# Fitting an antibody to a charged helical surface of actinorhodin polyketide synthase

How does a binder grip a surface where opposite charges sit side by side? This largely helical site on actinorhodin polyketide synthase, from Actinomycetes, mixes arginines with aspartates, glutamates and a small hydrophobic patch. A charge that suits one residue may repel its neighbour, and a polar group buried without a partner loses its water for no return.

Target sequence: MRLDELIAILRRCAGADEDVVLDDTIVDTDFESLGYDSIALLEVTSDIERSQHIELGDDAIKVTTTPREVLALVAERGA

Starting antibody Fv: VH: QVQLQQSGAELMNPGASVKISCKSTGYSFTDSFFEWVKQRPGHGLEWMGEIFPSNGNTNHNEKFKGKAIFTADASSNTAYMELSSLTSEDSAVYYCARDSEESRIVMAYWGQGTLVTVSA VL: DVLMTQTPLSLPVSLGDQASISCRSSQTGNPLLLALLLEWYLQKPGQSPKLLIYKASNRASGVPDRVSGSGSGTDFTLKISRVEAEDLGVYYCFQFAKLPGTFGGGTKLEIK

Structure prediction before any mutation:
């Protein structure tokens, strides 16, 4: 999964305020700082599982997780 | 304004294959799933599977794995479902539907349905 | 697979009555995710299904205020406060919290 694909997922899932810019500069910013709570991350996780055809589970992505960590996790699980 | 137009009704012999098309207009093609749904006469709705057109990734209801193949042509904004080894149990109306890009709504827009009849 | 059980199977009403349809999930994995991916559809005779409710309680565009959804956990309800002729047909709930997506068995809303 590329960062632009993850950003597209983040944009279509409820979480970030309209004032948050979701571009390639967010790669090391945790999801809580981007405005995503644990409920919004359930939507993000579900979308990743469907669009990437992988299994993550509900606890894989947390409010303290970063986009970089998600990309690494997806690469590990999709191999 | 989003519209899904499906191909016409099909009368098929047992053991044959059929390919149903679903053309989407008035919508962004690249960021939204196409969904496929079966409805046998007098029965409810059954989710068959889906395709993400931009990367071609599919998810199947296990019941239809091996029965249905999903493809998409991004340049024509069209999804396809091919049904193989047809039996009378495949006689149904088949719907395509499309997710909304906004608010992550599943099957927000529906095609008109395609009747497939497999002769006995 | 997650089993979605709708009750009743048939709901005869008079115009102007309140109608209530139940949808229960056999399991959720995560009950919060189920509400986020729980939808209701209406299929009128001879027509395709149409979306009524998404995320358990949000009305789709063009759906009148008399149609409402509620619920959480494994139990969800669709209500129509004053049934009109255009409300008649078969109602389905649907979950996509867990693959494969599954529909309820349907509830036929019909005139007595």
């Amino acid at each position: 999964m590329r960062l632009d694909e993850l950003i597209a997922i983040l944009r279509r899932c409820a979480g970030a305020d309209e004032d948050v810019v979701l571009d390639d500069t967010i790669v090391d910013t945790d999801f809580e700082s981007l405005g995503y709570d644990s409920i919004a991350l359930l939507e993000v996780t579900s979308d990743i599982e469907r669009s990437q055809h992988i299994e993550l589970g509900d606890d894989a992505i947390k409010v303290t997780t970063t986009p970089r960590e998600v990309l690494a996790l997806v690469a590990e699980r999709g191999a | 304004q989003v519209q899904l137009q499906q191909s016409g009704a099909e009368l098929m012999n047992p053991g044959a294959s059929v390919k149903i098309s679903c053309k989407s207009t008035g919508y962004s093609f690249t960021d939204s799933f196409f969904e496929w749904v079966k409805q046998r006469p007098g029965h409810g709705l059954e989710w068959m599977g889906e395709i993400f057109p931009s990367n071609g990734n599919t998810n199947h209801n296990e019941k239809f794995k091996g029965k249905a193949i999903f493809t998409a042509d991004a340049s024509s904004n069209t999804a396809y479902m091919e049904l193989s080894s047809l039996t009378s149990e495949d006689s149904a109306v088949y719907y395509c539907a499309r997710d909304s890009e906004e608010s992550r709504i599943v099957m927000a827009y529906w095609g008109q349905g395609t009747l497939v009849t497999v002769s006995a | 697979d997650v089993l979605m059980t709708q009750t009743p199977l048939s709901l005869p009403v008079s115009l102007g009555d309140q109608a209530s349809i139940s949808c229960r999930s056999s399991q959720t994995g995560n009950p919060l995710l189920l509400a986020l991916l729980l939808e209701w559809y209406l299929q009128k005779p001879g027509q395709s299904p149409k979306l009524l409710i998404y995320k358990a309680s949000n009305r789709a565009s063009g759906v009148p205020d008399r149609v409402s959804g509620s619920g959480s956990g494994t139990d969800f309800t669709l209500k129509i406060s004053r049934v009109e002729a255009e409300d008649l047909g078969v109602y389905y709930c649907f979950q996509f919290a867990k693959l494969p997506g599954t529909f309820g068995g349907g509830t036929k809303l019909e005139i007595k």

Numbering runs sequentially along each chain rather than by an antibody scheme. Every structure and outcome here comes from computational prediction, with nothing measured in a laboratory.

Binder residues are labelled heavy or light. At the start, target Arg50 forms salt bridges with heavy Glu35, Glu50 and Asp99, and lies against heavy Phe33 and light Phe96. Leucines of light CDR-L1 cover target Ile39 and Leu42. Each design is compared with the parent sequence, meaning the best one so far.

## 1. Heavy p.Asp99Arg and light p.Phe96His

Heavy Asp99 in CDR-H3 pairs with target Arg50, and light Phe96 in CDR-L3 rests against the same arginine. What happens when they become arginine and histidine, respectively?

Result: The design ranks worse and is dropped. Its placement on the target is too uncertain to describe new contacts. Repulsion between the arginines is plausible, but the two edits cannot be separated.

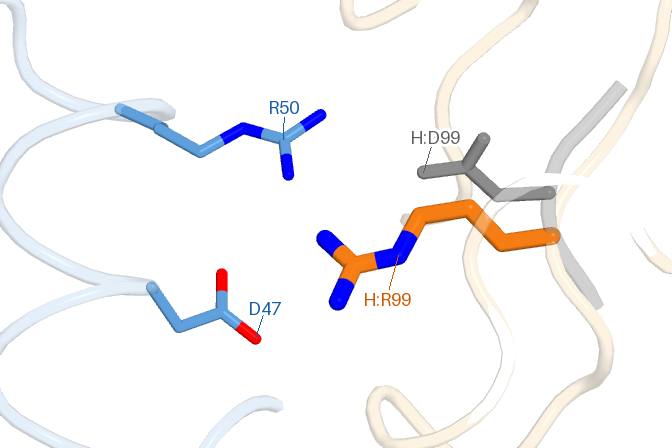
Heavy p.Asp99Arg, with the old side chain gray, the new one orange, and target Asp47 and Arg50 blue. In every panel, a dashed line is a polar contact in that particular model; the description keeps to bonds found in a majority of the models.

## 2. Heavy p.Phe33Tyr and p.Arg104Trp

Heavy Phe33 in CDR-H1 touches target Arg50 and Ser51. Heavy Arg104 in CDR-H3 hydrogen-bonds to target Ser46 and pairs with Asp47, while sitting near the like charge of Arg50. How do tyrosine and tryptophan compare?

Result: Predicted affinity is about unchanged, and the parent sequence stays. The tyrosine touches only target Arg50, and the tryptophan lies across Glu43, Ser46 and Asp47. New packing, including some from light CDR-L1, may offset the lost polar bonds.

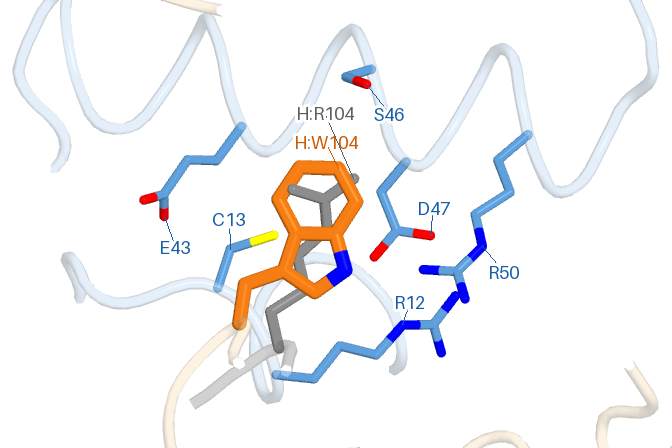
Heavy p.Arg104Trp among target residues including Glu43, Ser46, Asp47 and Arg50.

## 3. Light p.Phe96Trp

Light Phe96 lies against target Arg50. What does a larger ring do here?

Result: The design ranks about level and is not kept. Tryptophan preserves the contact, and heavy Glu50 also presses against that arginine. Either ring seems able to supply the surface it needs.

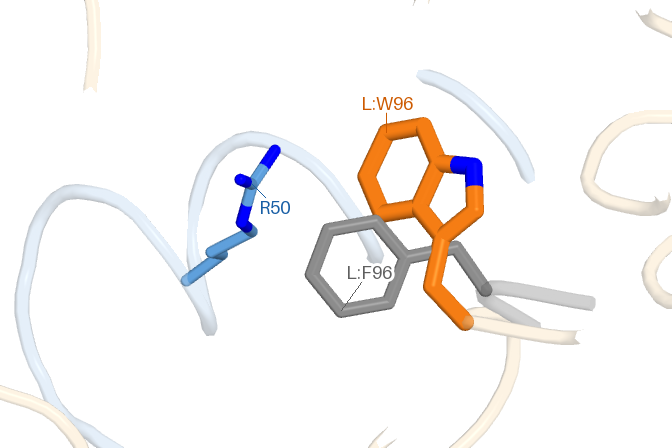
Light p.Phe96Trp beside target Arg50.

## 4. Heavy p.Thr58Val and light p.Leu33Phe

Heavy Thr58 in CDR-H2 hydrogen-bonds through its backbone to target His53, while light Leu33 in CDR-L1 touches target Leu42 and Ser46. What follows from removing a hydroxyl at the first position and adding a ring at the second?

Result: The pair is predicted to impair binding and is discarded. No reliable arrangement of the complex emerges, so contacts cannot explain the loss or assign it to either edit.

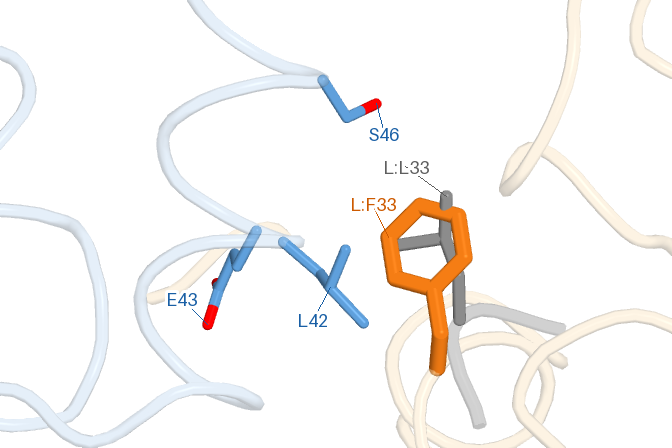
Light p.Leu33Phe with target Leu42, Glu43 and Ser46.

## 5. Heavy p.Phe33Glu

Heavy Phe33 offers target Arg50 and Ser51 an uncharged ring. How does the site respond to a carboxylate instead?

Result: Predicted affinity increases, and this becomes the parent sequence. The glutamate forms salt bridges with both target Arg12 and Arg50. Heavy Phe52 also gains contact with target Arg50, and heavy Asn55 hydrogen-bonds to target Glu5. Linking the arginines probably outweighs the lost ring, even though heavy Arg104 now lies near the positive target Arg12.

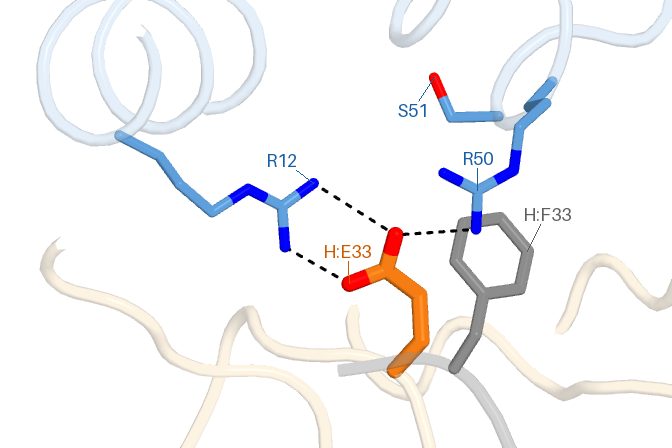
Heavy p.Phe33Glu with target Arg12, Arg50 and Ser51.

## 6. Heavy p.Asn57Val and p.Ser103Thr

Heavy Asn57 in CDR-H2 hydrogen-bonds to the backbone of target Ser51, and heavy Ser103 in CDR-H3 grazes target Arg12. What comes of putting β-branched side chains at both?

Result: The design ranks better, and both edits carry forward. Valine nestles against target Ser51 and His53, while threonine still only grazes Arg12. Light Leu36 loses contact with target Glu43. The valine's packing is a possible cause, but neither edit is tested alone.

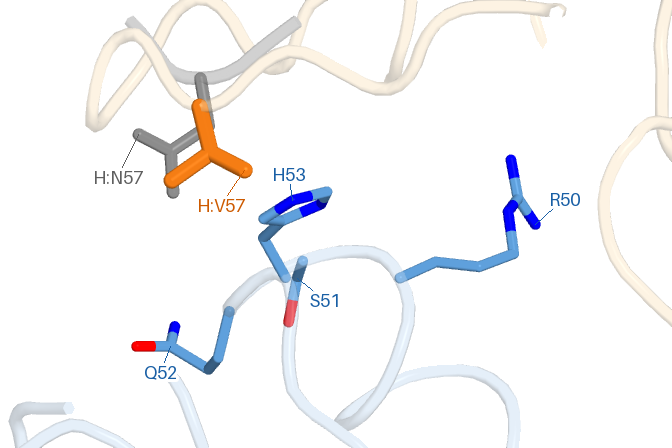
Heavy p.Asn57Val near target Arg50, Ser51, Gln52 and His53.

## 7. Heavy p.Asp31Tyr

Heavy Asp31 in CDR-H1 has no consistent contact with the target. Does a tyrosine there make any difference?

Result: Predicted affinity increases greatly, and the edit joins the parent sequence. Tyrosine hydrogen-bonds to target Asp4 and lies along Asp4, Glu5 and Ala8. Light Leu36 regains target Glu43, and light Leu99 meets target Arg50. The edit probably helps by extending the interface while removing a negative charge near an acidic stretch of helix.

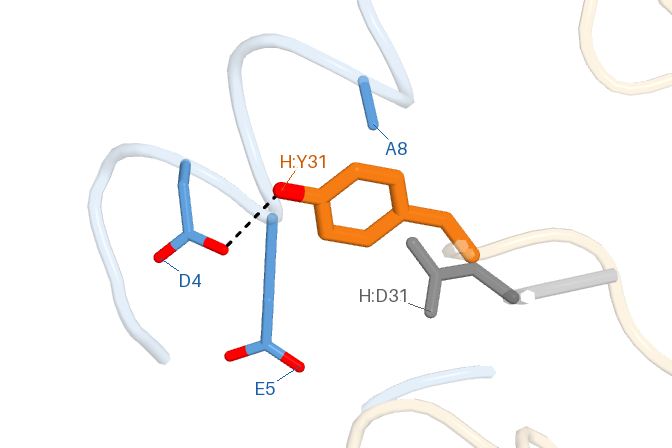
Heavy p.Asp31Tyr with target Asp4, Glu5 and Ala8.

## 8. Heavy p.Ser54Asn

Heavy Ser54 in CDR-H2 just brushes target Arg2 and Glu5. What does the longer reach of asparagine change?

Result: This design ranks worse, so serine stays. Asparagine gains a hydrogen bond to target Glu5, which leaves the loss unexplained by contacts. In general, an exposed hydrogen bond may earn little, because water already satisfies both partners.

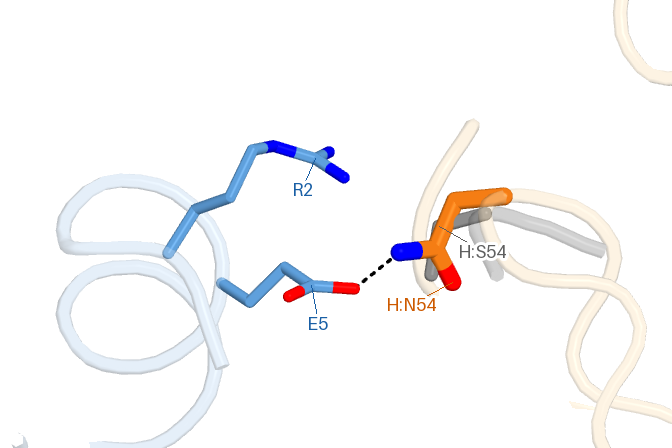
Heavy p.Ser54Asn near target Arg2 and Glu5.

## 9. Heavy p.Ser100Thr

In the parent sequence, the backbone of heavy Ser100 in CDR-H3 hydrogen-bonds to target Arg12. Does an extra methyl group on the side chain matter?

Result: The edit is predicted to impair binding and is left behind. Threonine makes only glancing contact with target Arg12, which gains a salt bridge to heavy Asp99. Branching may shift the loop enough to break the backbone bond.

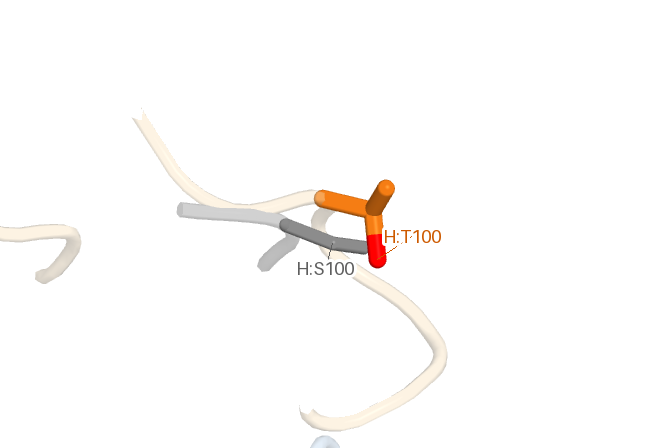
Heavy p.Ser100Thr, with no target residue near enough to be drawn.

## 10. Heavy p.Thr103Asn

Heavy Thr103 has only marginal contact with target Arg12. How does an amide fare in its place?

Result: Predicted affinity decreases, and threonine is retained. Asparagine finds no lasting partner on the target. So small a change in contacts hardly explains the outcome, though an effect on loop shape is possible.

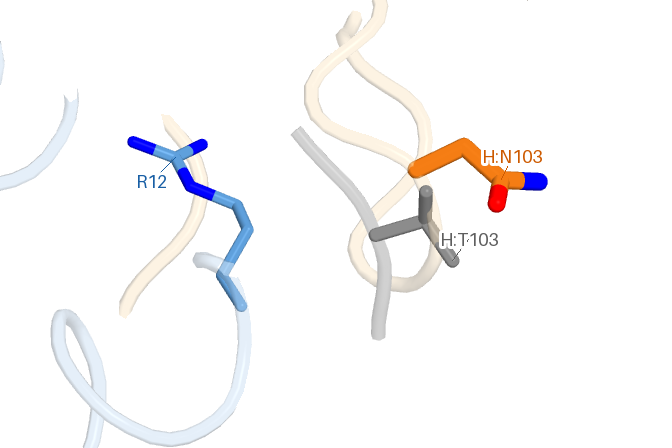
Heavy p.Thr103Asn near target Arg12.

## 11. Light p.Phe96Gly

Light Phe96 still flanks target Arg50. What if its side chain is removed altogether?

Result: The design ranks worse and is set aside. Glycine's backbone hydrogen-bonds to target Arg50, but heavy Glu33 loses its salt bridge to that arginine, and light Leu36 leaves target Glu43. Since tryptophan is tolerated in design 3, a large ring may hold the arginine in position for its other partners.

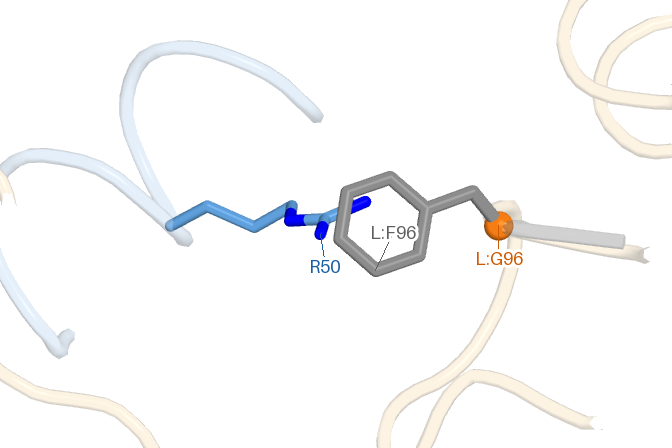
Light p.Phe96Gly beside target Arg50.

## 12. Heavy p.Glu35Asp and light p.Leu32Ile

Heavy Glu35 in CDR-H1 by now scarcely reaches target Arg50, and light Leu32 in CDR-L1 rests on target Leu42. What do two conservative edits do?

Result: Together they are predicted to impair binding, and neither is kept. The shorter acid has no stable target contact, while isoleucine touches target Ile39 and Leu42. Target Arg12 gains heavy Asp99 as a partner but loses interactions with heavy Glu33, Ser100 and Arg104. That rearrangement may be the cost, whichever edit causes it.

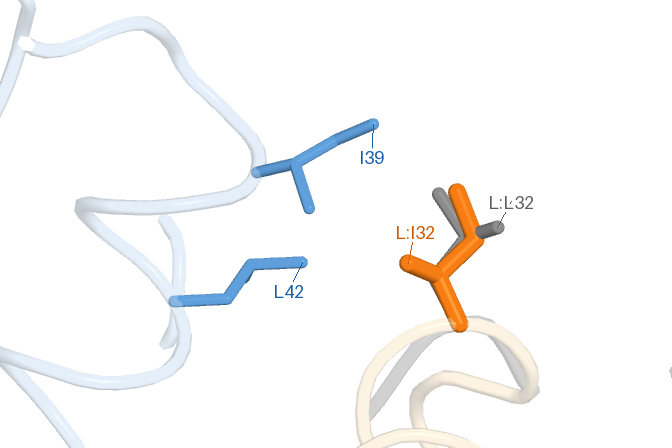
Light p.Leu32Ile with target Ile39 and Leu42.

## 13. Heavy p.Phe52Val

Heavy Phe52 in CDR-H2 covers target Arg50 and Ser51. How does a smaller hydrophobic side chain compare?

Result: Predicted affinity decreases, leaving the parent sequence in place. Valine reaches only target Ser51. Among other shifts, light Leu36 loses target Ile39 and Glu43. The ring probably provides a broad face for target Arg50 that valine cannot match.

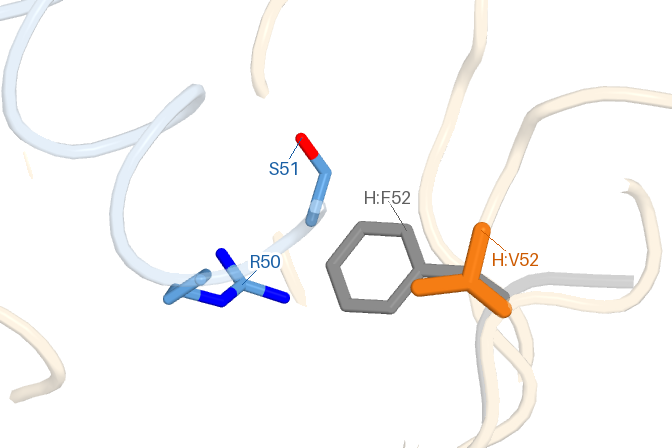
Heavy p.Phe52Val beside target Arg50 and Ser51.

## 14. Heavy p.Glu33Asn

Heavy Glu33 bridges target Arg12 and Arg50 but also sits near the negative Asp47. Where does the balance fall with a shorter, neutral side chain?

Result: The design ranks far worse, and glutamate stays. Asparagine merely brushes target Arg50, and both salt bridges vanish. Target Arg12 also loses its bond to heavy Ser100 and its packing with heavy Arg104. Together with design 5, this suggests that a negative charge able to reach both arginines organizes the interface.

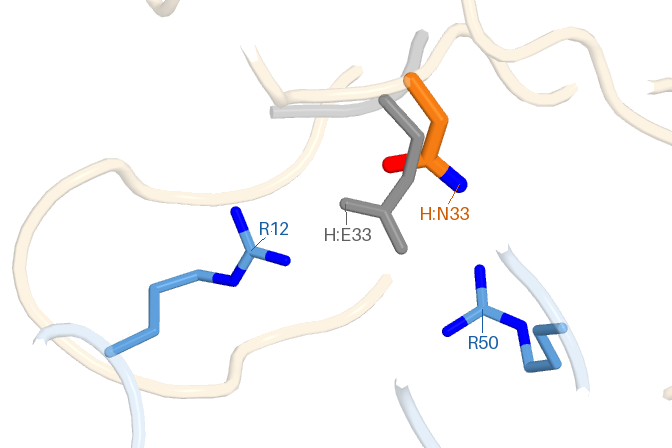
Heavy p.Glu33Asn with target Arg12 and Arg50.

## 15. Heavy p.Arg104Gln and light p.Leu36Phe

Heavy Arg104 now pairs with target Asp47, lies against Arg12 and Glu43, and shares a backbone hydrogen bond with Arg12, although its charge is close to both target arginines. Light Leu36 in CDR-L1 touches target Ile39 and Glu43. What happens with glutamine and phenylalanine at these positions?

Result: Predicted affinity decreases sharply, and both edits are dropped. Glutamine only skims the target, while phenylalanine keeps the leucine's partners. Hydrogen bonds to target Glu5 and Asp58 disappear elsewhere. The contacts point toward the loss of heavy Arg104, but the added ring could also contribute.

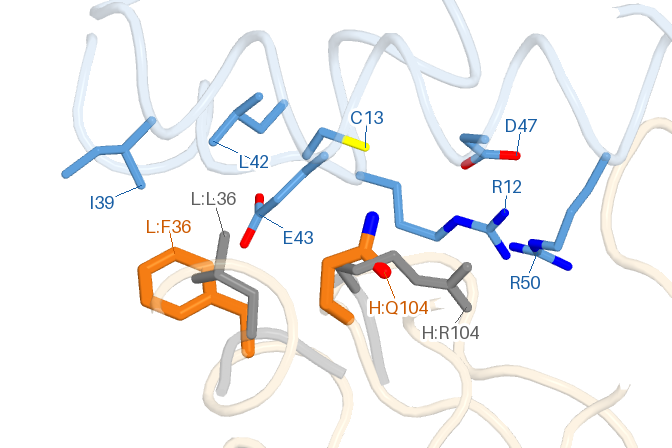
Heavy p.Arg104Gln and light p.Leu36Phe among target residues including Arg12, Ile39, Glu43 and Asp47.

## 16. Light p.Leu99Glu

Light Leu99 in CDR-L3 leans on target Arg50. What is the effect of offering this arginine another acid?

Result: Predicted binding holds about steady, and the parent sequence is unchanged. The glutamate hardly meets target Arg50 and forms no salt bridge. An opposite charge apparently needs suitable geometry to help.

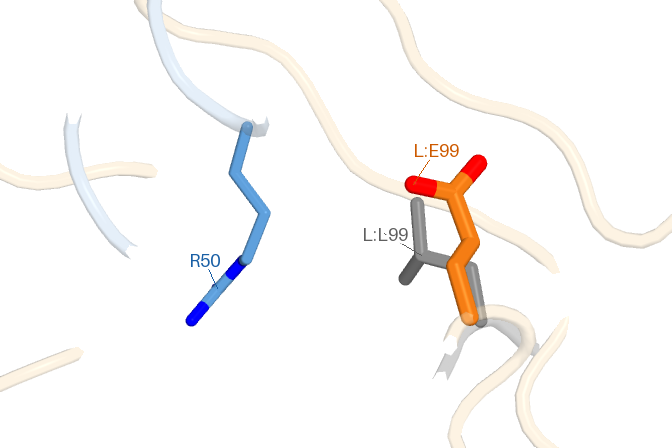
Light p.Leu99Glu near target Arg50.

## 17. Heavy p.Tyr31Met

Heavy Tyr31 hydrogen-bonds to target Asp4 and covers Asp4, Glu5 and Ala8. How does flexible methionine perform there?

Result: It ranks worse and is not adopted. Methionine touches target Asp4 and Glu5 but lacks the hydrogen bond and the Ala8 contact. Heavy Phe29 picks up target Ala8, while heavy Ser100 loses its bond to target Arg12. Tyrosine's combination of ring and hydroxyl seems to suit this helix better.

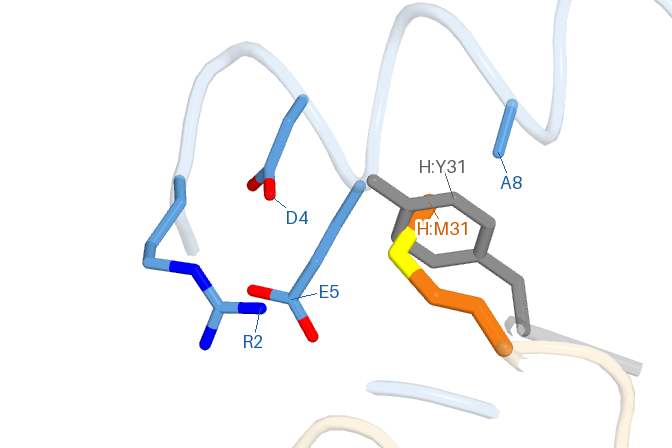
Heavy p.Tyr31Met with target Arg2, Asp4, Glu5 and Ala8.

## What does this target want from a binder?

The best design carries heavy p.Asp31Tyr, p.Phe33Glu, p.Asn57Val and p.Ser103Thr. It ranks far better than the start, and its interface is predicted with confidence.

Final sequence: VH: QVQLQQSGAELMNPGASVKISCKSTGYSFTYSEFEWVKQRPGHGLEWMGEIFPSNGVTNHNEKFKGKAIFTADASSNTAYMELSSLTSEDSAVYYCARDSEETRIVMAYWGQGTLVTVSA VL: DVLMTQTPLSLPVSLGDQASISCRSSQTGNPLLLALLLEWYLQKPGQSPKLLIYKASNRASGVPDRVSGSGSGTDFTLKISRVEAEDLGVYYCFQFAKLPGTFGGGTKLEIK

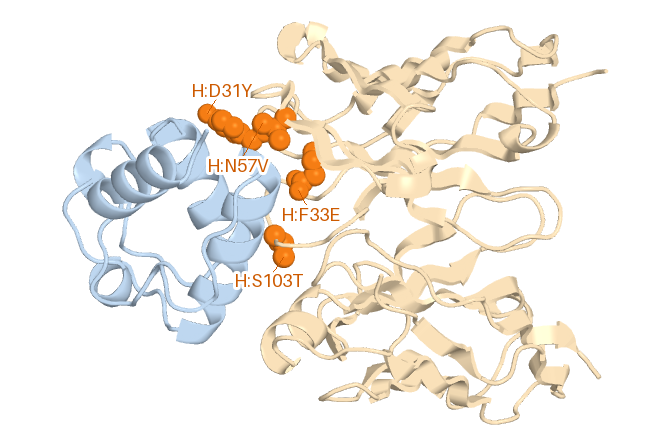
The final complex, with the target pale blue, the binder pale orange and side chains that differ from the start as orange spheres.

The predictions favor acids and rings arranged around the target's arginines. Glutamate at heavy 33 links target Arg12 and Arg50, heavy Glu50 adds a salt bridge to the latter, and large aromatic side chains at heavy 52 and light 96 flank it. Tyrosine at heavy 31 extends the interface to target Asp4, Glu5 and Ala8.

Around this core, the favored design keeps heavy Arg104 against target Asp47, light Lys55 against target Glu43, heavy Val57 on target Ser51 and His53, and the light CDR-L1 leucines over target Ile39 and Leu42. These preferences are less certain, since none is tested alone, and tryptophan at heavy 104 is tolerated in an early paired edit.

The predictions argue against removing the charge at heavy 33, stripping the rings beside target Arg50, or enlarging the serines at heavy 54 and 100, and they prefer threonine to asparagine at heavy 103. A new hydrogen bond or a nearby opposite charge does not by itself raise predicted affinity, so each edit is best judged together with the contacts it disturbs.